# Side-chain swaps in a nanobody against a Bacteroidota oxygenase-domain protein

The target is a Bacteroidota protein annotated as containing an ER-bound oxygenase mpaB/mpaB'/rubber oxygenase catalytic domain. The site is a group of helices and adjoining loops, where exposed aromatic and aliphatic side chains lie beside polar and charged ones.

Target sequence: MNPLETFVKSDSVVRKIWSDSDNILFIFGACAGEFAQSKSVDWLFFTGKLPKDPIGRLFSTVVYAQQIIFEEKRKAERTLDNMKNIHKNVENERGYAIPNWAYQDVLYMLIAYTISAYELLNQTLSTDEKNEIFDVFRRVGLKMGIENLPTNFAHWEVHRQENLQLNYANSILTNQLFDAYRTHLGNFRFSILLSVQDMLLPKELKNAIGGYRIPNLIGMTKLYKYTKHICPINQLKFYLLPVQYRKMLRNLHRN

Starting nanobody (VHH, 119 residues): QVQLQESGGGLVQAGGSLRLSCAASGFTIRNTPMGWYRQAPGKEREFVAAILRGDVTVYADSVKGRFTISRDNAKNTVYLQMNSLKPEDTAVYYCAAPNSETGDLTFYWGQGTQVTVSS

Folding the sequences together gives this model.
């Protein structure tokens, strides 16, 4: 056995995308907007599994996903096995299980926004690169015990579109989650979140986002990327997050 | 102002049936997830059933196949049909809705209605 074998190959596009905190922040921003519209939120709320700080929980999930992507293969697989067992124990204690489609949708939004955030901020991905993004996250899903996953990218695209029609609807809990996001972020940072969601969410999910959006955020982000090596502007982006999340942002950036 | 008023509780023999009602005021229940909880003496409040967005229903394992949650949007009322009642179902039953006035993901609760199942 080779203990240095990584869960994701060192030359993988997934490691390239997930090494850059800018991509991760956009992935997270889109995931927060999609999650708020999921029918699974109602289920989580009524079964007592919806956390009081959904922003902090979502950040922890992203940190955990990044750790798996960069981790040694055996350790990553043990971590995924532990997460699977923790979820099963909670289900057994409560006498009800999280639906398989809710796990699928979490996985699918990671695939979708890894692609679209990177293409928005950087460049178009090739077919082979999209296939690799799908394959990596499919391997994660299989190890987590998620059932009935698509076998290739084209089948994933169909199933993703079907799930967008079936598993999403707006409710009062959607509004409460957006209010919780605003409370934890503040008004200015919440406007940045909404602008990210406007650029990345599929059209089926954009109607839920209301409120002020920052004009031309993508242009500002691209200018930032051109200039960050000239001066320490990269360090200033930490002040775009509330103090409680800044350590997590520093931990997300990888060389 | 949001209010939830439960009714329909009472004393019933084991194997019997009751139908609980929860009349909501101050908001519309259309596309609002609504639920029922119960609390037996000396125990924590526990989930019973919910009707979620898209009219998806969820039940605790202890009541699956015996209880049915439904709603009437025209009457702004949620129902819990309880069949094949057991003494273990004895509790105060509470209607629950998401609290829309705070960003803290809490519930509005009704006053509760007592259900007592005698052997």
């Amino acid at each position: 056995m080779n203990p240095l074998e990584t869960f994701v190959k060192s030359d993988s596009v997934v490691r390239k995308i997930w090494s850059d905190s800018d991509n991760i922040l956009f992935i997270f921003g889109a995931c927060a907007g999609e999650f708020a519209q999921s029918k699974s939120v109602d289920w989580l709320f009524f079964t007592g599994k919806l956390p009081k700080d959904p922003i902090g929980r979502l950040f922890s999930t992203v940190v955990y996903a990044q750790q798996i992507i960069f981790e040694e293969k055996r350790k990553a697989e043990r971590t995924l096995d532990n997460m699977k067992n923790i979820h099963k124990n909670v289900e057994n204690e409560r006498g009800y299980a999280i639906p398989n489609w809710a796990y699928q949708d979490v996985l699918y939004m990671l695939i979708a926004y890894t692609i679209s955030a990177y293409e928005l901020l950087n460049q178009t991905l090739s077919t082979d690169e999209k296939n690799e993004i799908f394959d990596v996250f499919r391997r994660v899903g299989l190890k987590m015990g998620i059932e009935n996953l698509p076998t290739n990218f084209a089948h994933w695209e169909v199933h993703r579109q079907e799930n967008l029609q079936l598993n999403y609807a707006n409710s009062i809990l959607t509004n409460q989650l957006f209010d919780a996001y605003r409370t934890h972020l503040g008004n200015f940072r919440f406007s940045i979140l909404l602008s990210v969601q406007d650029m990345l969410l599929p059209k089926e999910l954009k109607n839920a986002i209301g409120g002020y959006r920052i004009p031309n955020l993508i242009g500002m982000t691209k200018l930032y990327k051109y200039t960050k090596h000239i001066c320490p502007i990269n360090q200033l982006k930490f002040y775009l997050l509330p103090v409680q999340y800044r350590k997590m942002l520093r931990n997300l950036h990888r060389n | 102002q949001v209010q939830l008023q439960e009714s329909g509780g009472g004393l019933v023999q084991a194997g019997g049936s009751l139908r609980l009602s929860c009349a909501a005021s101050g908001f519309t229940i259309r596309n609002t997830p609504m639920g029922w909880y119960r609390q037996a003496p000396g125990k924590e409040r526990e989930f019973v059933a919910a009707i979620l967005r898209g009219d998806v229903t969820v039940y605790a394992d202890s009541v699956k196949g015996r209880f049915t949650i439904s709603r009437d949007n025209a009457k702004n009322t949620v129902y819990l049909q309880m069949n094949s009642l057991k003494p273990e179902d004895t509790a105060v039953y509470y209607c629950a809705a998401p609290n829309s006035e705070t960003g803290d993901l809490t519930f509005y609760w009704g006053q509760g209605t007592q259900v007592t199942v005698s052997s």

All structures and outcomes described here are computed rather than measured. Numbering is sequential along each chain and follows no antibody scheme. Each variant is made from, and compared with, the parent sequence, meaning the best design up to that point.

## P33F and R53H

In the binder, P33 of CDR1 rests against target D42, F46 and L173. R53 of CDR2 forms a salt bridge with target D42 and hydrogen bonds to S171, T174 and the backbones of Q37 and A169. Per the model, the pair probably impairs recognition severely. No reliable pose emerges. Phenylalanine may crowd the proline's site, and histidine lacks arginine's reach, but their effects cannot be separated.

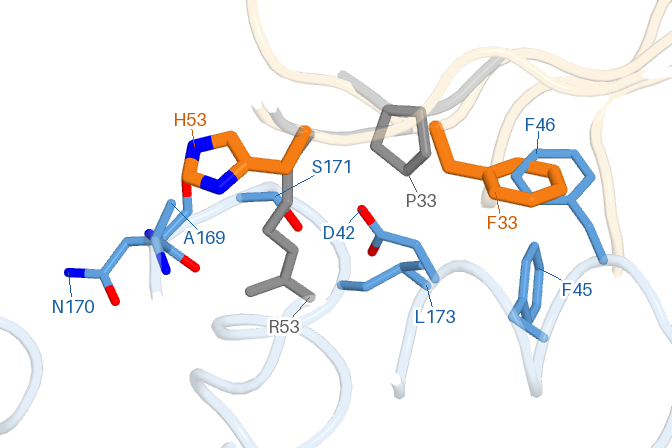
P33F and R53H are laid onto the parent's pose, with old side chains gray, new ones orange and target residues, including D42, F46 and L173, blue. The close-ups each come from a single predicted structure, whose polar contacts are dashed; the discussion ignores those that don't recur across predictions.

## L52Y and S100T

L52 of CDR2 touches target D42 and W43, while S100 of CDR3 touches target I172. Our calculations indicate that these swaps strongly disfavor complex formation. The variant cannot be placed with confidence. Tyrosine may be too bulky beside W43, although neither swap is tested alone.

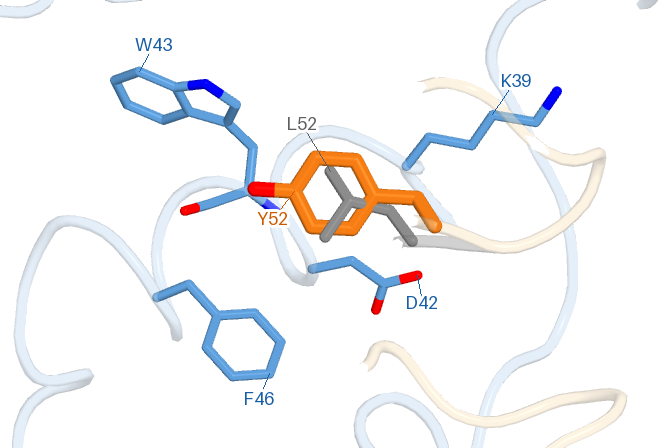
L52Y is shown with target K39, D42, W43 and F46.

## G103S

G103 of CDR3 only grazes target D179 and A180. Serine here seems not to matter for predicted binding, and the parent sequence stays. The new residue brushes the same pair and target T183, suggesting a peripheral position.

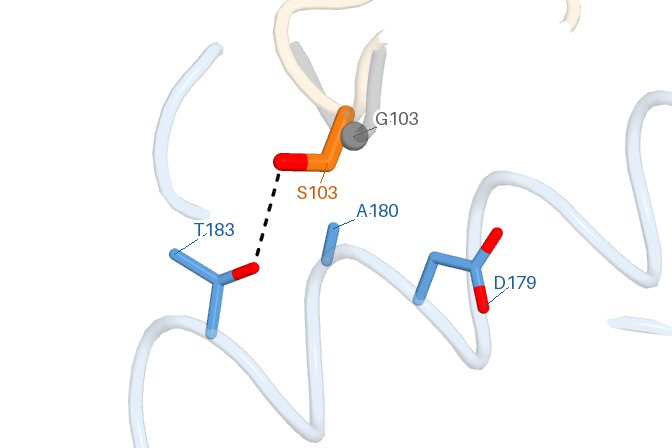
G103S is shown with target D179, A180 and T183.

## P98G

P98 of CDR3 sits against target F45, I172 and L173. The P98G variant is expected to bind far more weakly than the parent sequence. It yields no dependable pose. Glycine presumably gives up the ring's hydrophobic contact and loosens the loop.

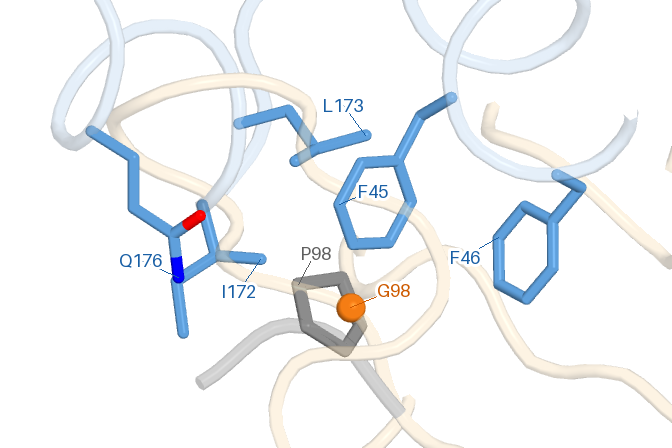
P98G is overlaid on the parent's pose near target F45, I172 and L173.

## P98N and N99F

The same proline changes along with its CDR3 neighbor N99, which makes a backbone hydrogen bond to target Q176. Per the model, recognition probably suffers greatly. No credible complex is obtained. Losing the proline could be enough to explain this, so the effect of N99F is unresolved.

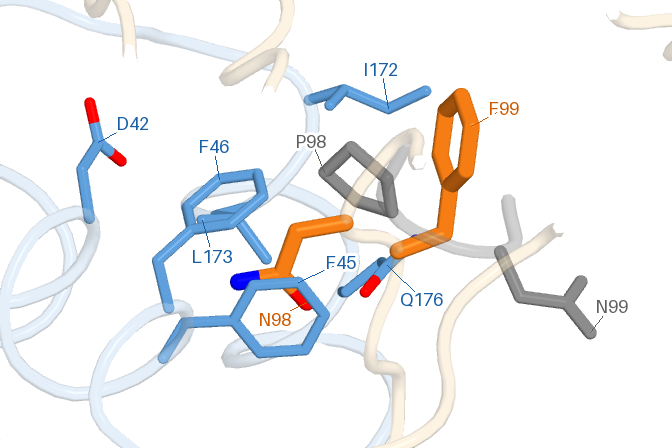
P98N and N99F are overlaid on the parent's pose near target F45, I172, L173 and Q176.

## M34E

M34 of CDR1 has only marginal contact with target F46. Our calculations indicate that M34E is roughly neutral toward complex formation, and it is not retained. Glutamate is just as marginal, so this side chain probably contributes little to the interface.

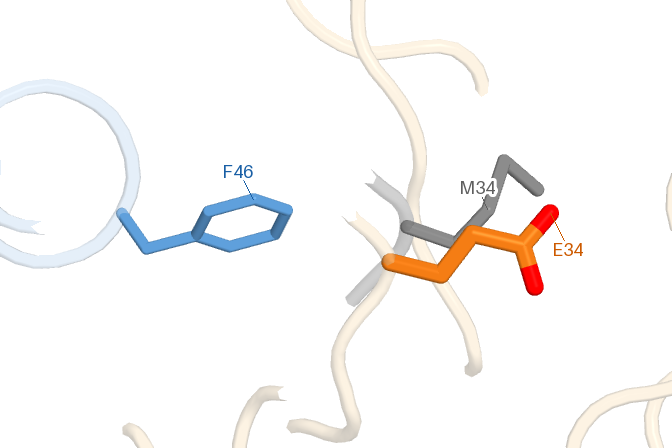
M34E is shown with target F46.

## R53F

This swap alone replaces the binder arginine that pairs with target D42 and hydrogen bonds to the surrounding residues. It seems to hurt predicted binding. The new pose is uncertain, but a phenyl ring supplies neither charge nor hydrogen bond donors, a likely cause of the loss.

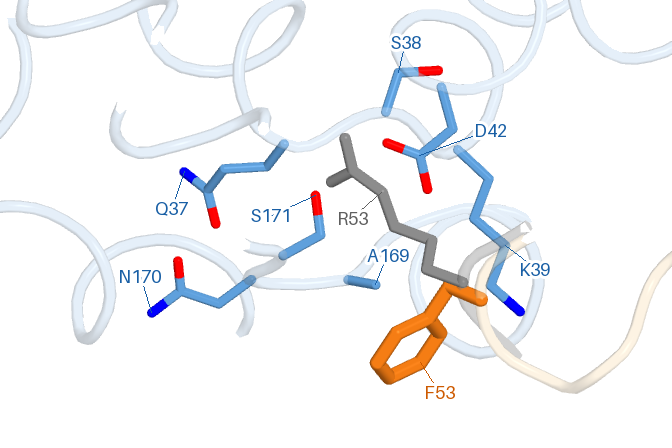
R53F is shown with target Q37, K39, D42, A169 and S171.

## A50I and F107Y

A50 of CDR2 contacts target F46, and F107 of CDR3 contacts target F45 and F46. The variant is predicted to bind much more weakly than the parent sequence. Its placement is unresolved. Both swaps add bulk around F46, and either could disturb a close fit.

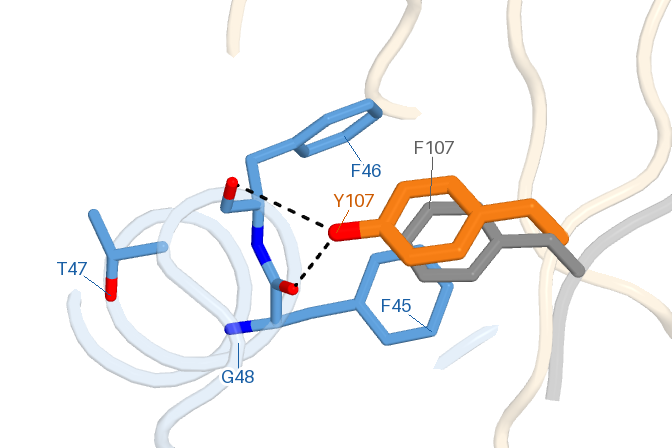
F107Y is shown with target F45, F46, T47 and G48.

## P98H

Histidine replaces the CDR3 proline that lies against target F45, I172 and L173. Per the model, this probably impairs recognition sharply. As with glycine and asparagine, no convincing pose results, which suggests that proline's compact, nonpolar ring and constrained backbone suit this patch.

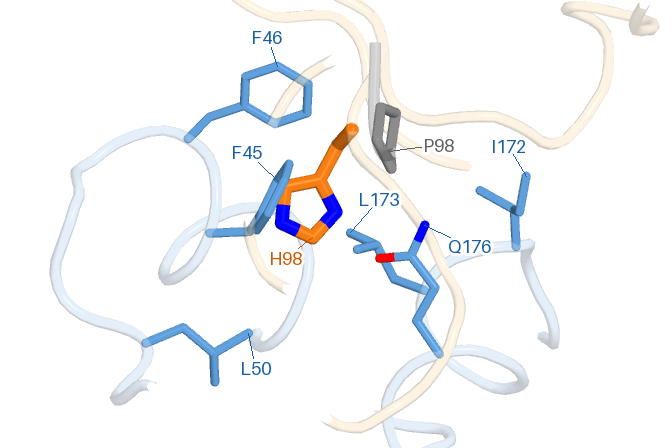
P98H is laid onto the parent's pose near target F45, L50, I172 and L173.

## V56T

V56 of CDR2 makes no persistent contact with the target. Our calculations indicate that V56T strongly favors complex formation, and it joins the parent sequence. T56 lies against target K39 and hydrogen bonds to it, while binder R53 trades packing against target S171 for S38. Threonine is close to valine in shape, so the gain plausibly comes from offering the lysine a hydroxyl without adding bulk.

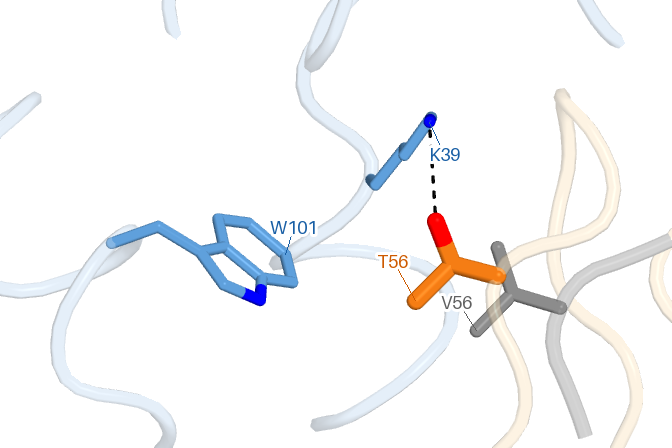
V56T is shown with target K39 and W101.

## G35F and S100T

G35 of CDR1 scarcely reaches target F46, and binder S100 contacts target I172. Together these swaps seem to hurt predicted binding badly. With no trustworthy pose, contacts cannot explain the result, though a large ring may not fit where glycine sits.

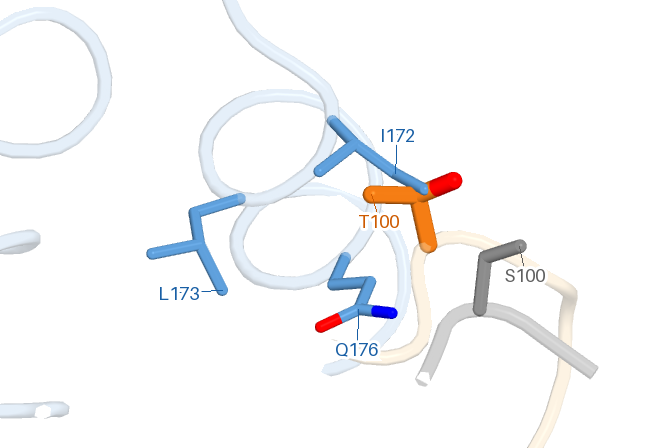
S100T is overlaid on the parent's pose near target I172, L173 and Q176.

## P33Y and R53Y

Tyrosines replace binder P33, which touches target D42, F46 and L173, and binder R53, the salt-bridge partner of D42. Binding is expected to be far weaker than for the parent sequence. The complex is again poorly defined. Loss of arginine's polar network probably contributes, possibly compounded by crowding at position 33.

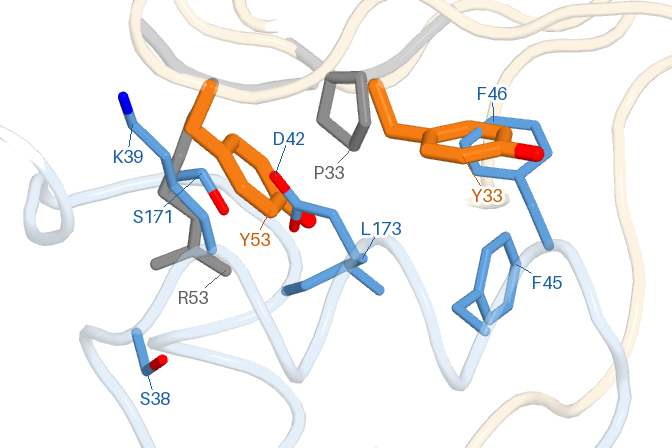
P33Y and R53Y are laid onto the parent's pose near target K39, D42, F46 and L173.

## S100T and L105F

In CDR3, S100 touches target I172, and L105 lies against target F45, L50 and Q176. Per the model, the pair probably enhances recognition, and both swaps are carried forward.

The old contacts persist, while T100 adds target Q176 and F105 adds target L177. The backbone hydrogen bond to Q176 passes from binder N99 to D104. Binder N31 gains a backbone-to-backbone bond with target I172, and R53 regains packing against target S171. The larger ring may fill this hydrophobic patch better, but neither swap is isolated. Threonine's acceptance here suggests that L52Y and G35F drive the earlier losses involving S100T.

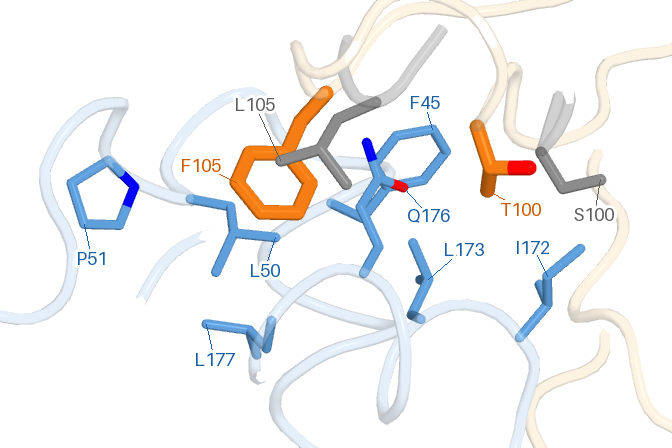
L105F and S100T are shown with target F45, L50, I172, Q176 and L177.

## G54L and N99H

G54 of CDR2 only skims target K39, and N99 of CDR3 now has little contact with target Q176. Our calculations indicate that the swaps favor complex formation, and both are kept.

L54 lies along target loop residues N167, Y168 and A169, and H99 makes a backbone hydrogen bond to Q176. Binder N31 loses its bond with target I172, and binder R53 and T100 lose packing against target Q37 and Q176, respectively. The added loop coverage and restored bond may outweigh these losses, though each swap's share is unknown.

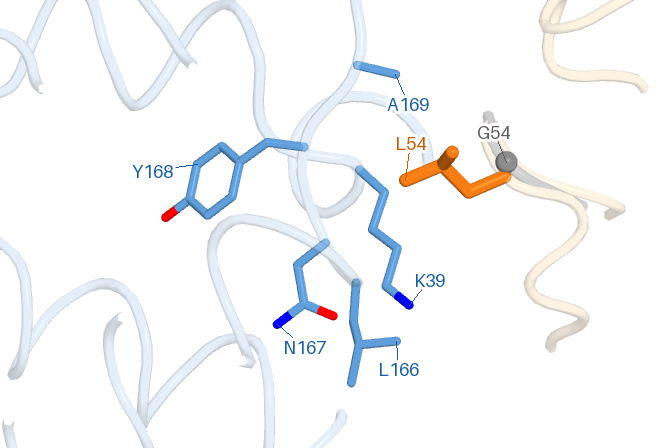
G54L is shown with target K39, L166, N167, Y168 and A169.

## The final design and what the predictions favor

The best design combines G54L, V56T, N99H, S100T and L105F. It has a confidently modelled interface and is predicted to bind far better than the start.

Final sequence: QVQLQESGGGLVQAGGSLRLSCAASGFTIRNTPMGWYRQAPGKEREFVAAILRLDTTVYADSVKGRFTISRDNAKNTVYLQMNSLKPEDTAVYYCAAPHTETGDFTFYWGQGTQVTVSS

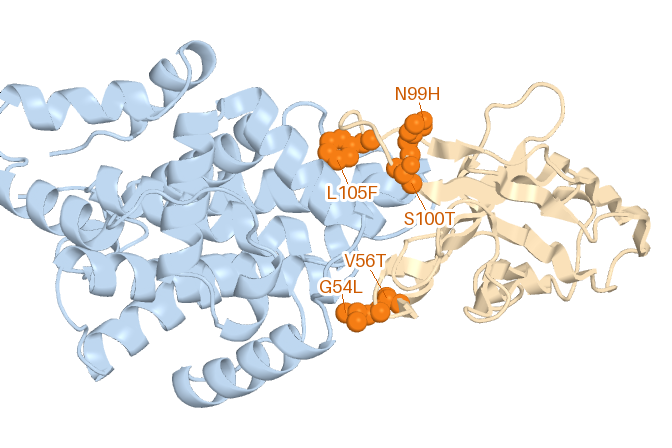
The whole final complex is shown with the target pale blue, the binder pale orange and side chains that differ from the start as orange spheres.

The predictions favor a close hydrophobic fit around target F45 and F46, supplied by binder P33, Y37, F47, A50, L52, P98 and F107. Beside it, they favor arginine at binder position 53 to pair with target D42 and hydrogen bond to nearby groups, and a small hydroxyl side chain at 56 for target K39. Leucine at 54 and phenylalanine at 105 extend the packing, with support only in combination with H99 and T100, respectively.

The clearest things to avoid are replacing binder P98 and putting an aromatic ring in place of R53. Added bulk at binder positions 33, 35, 50, 52 and 107 also looks unfavorable, although that evidence comes from paired swaps. The swaps at the lightly engaged positions 34 and 103 offer no predicted benefit.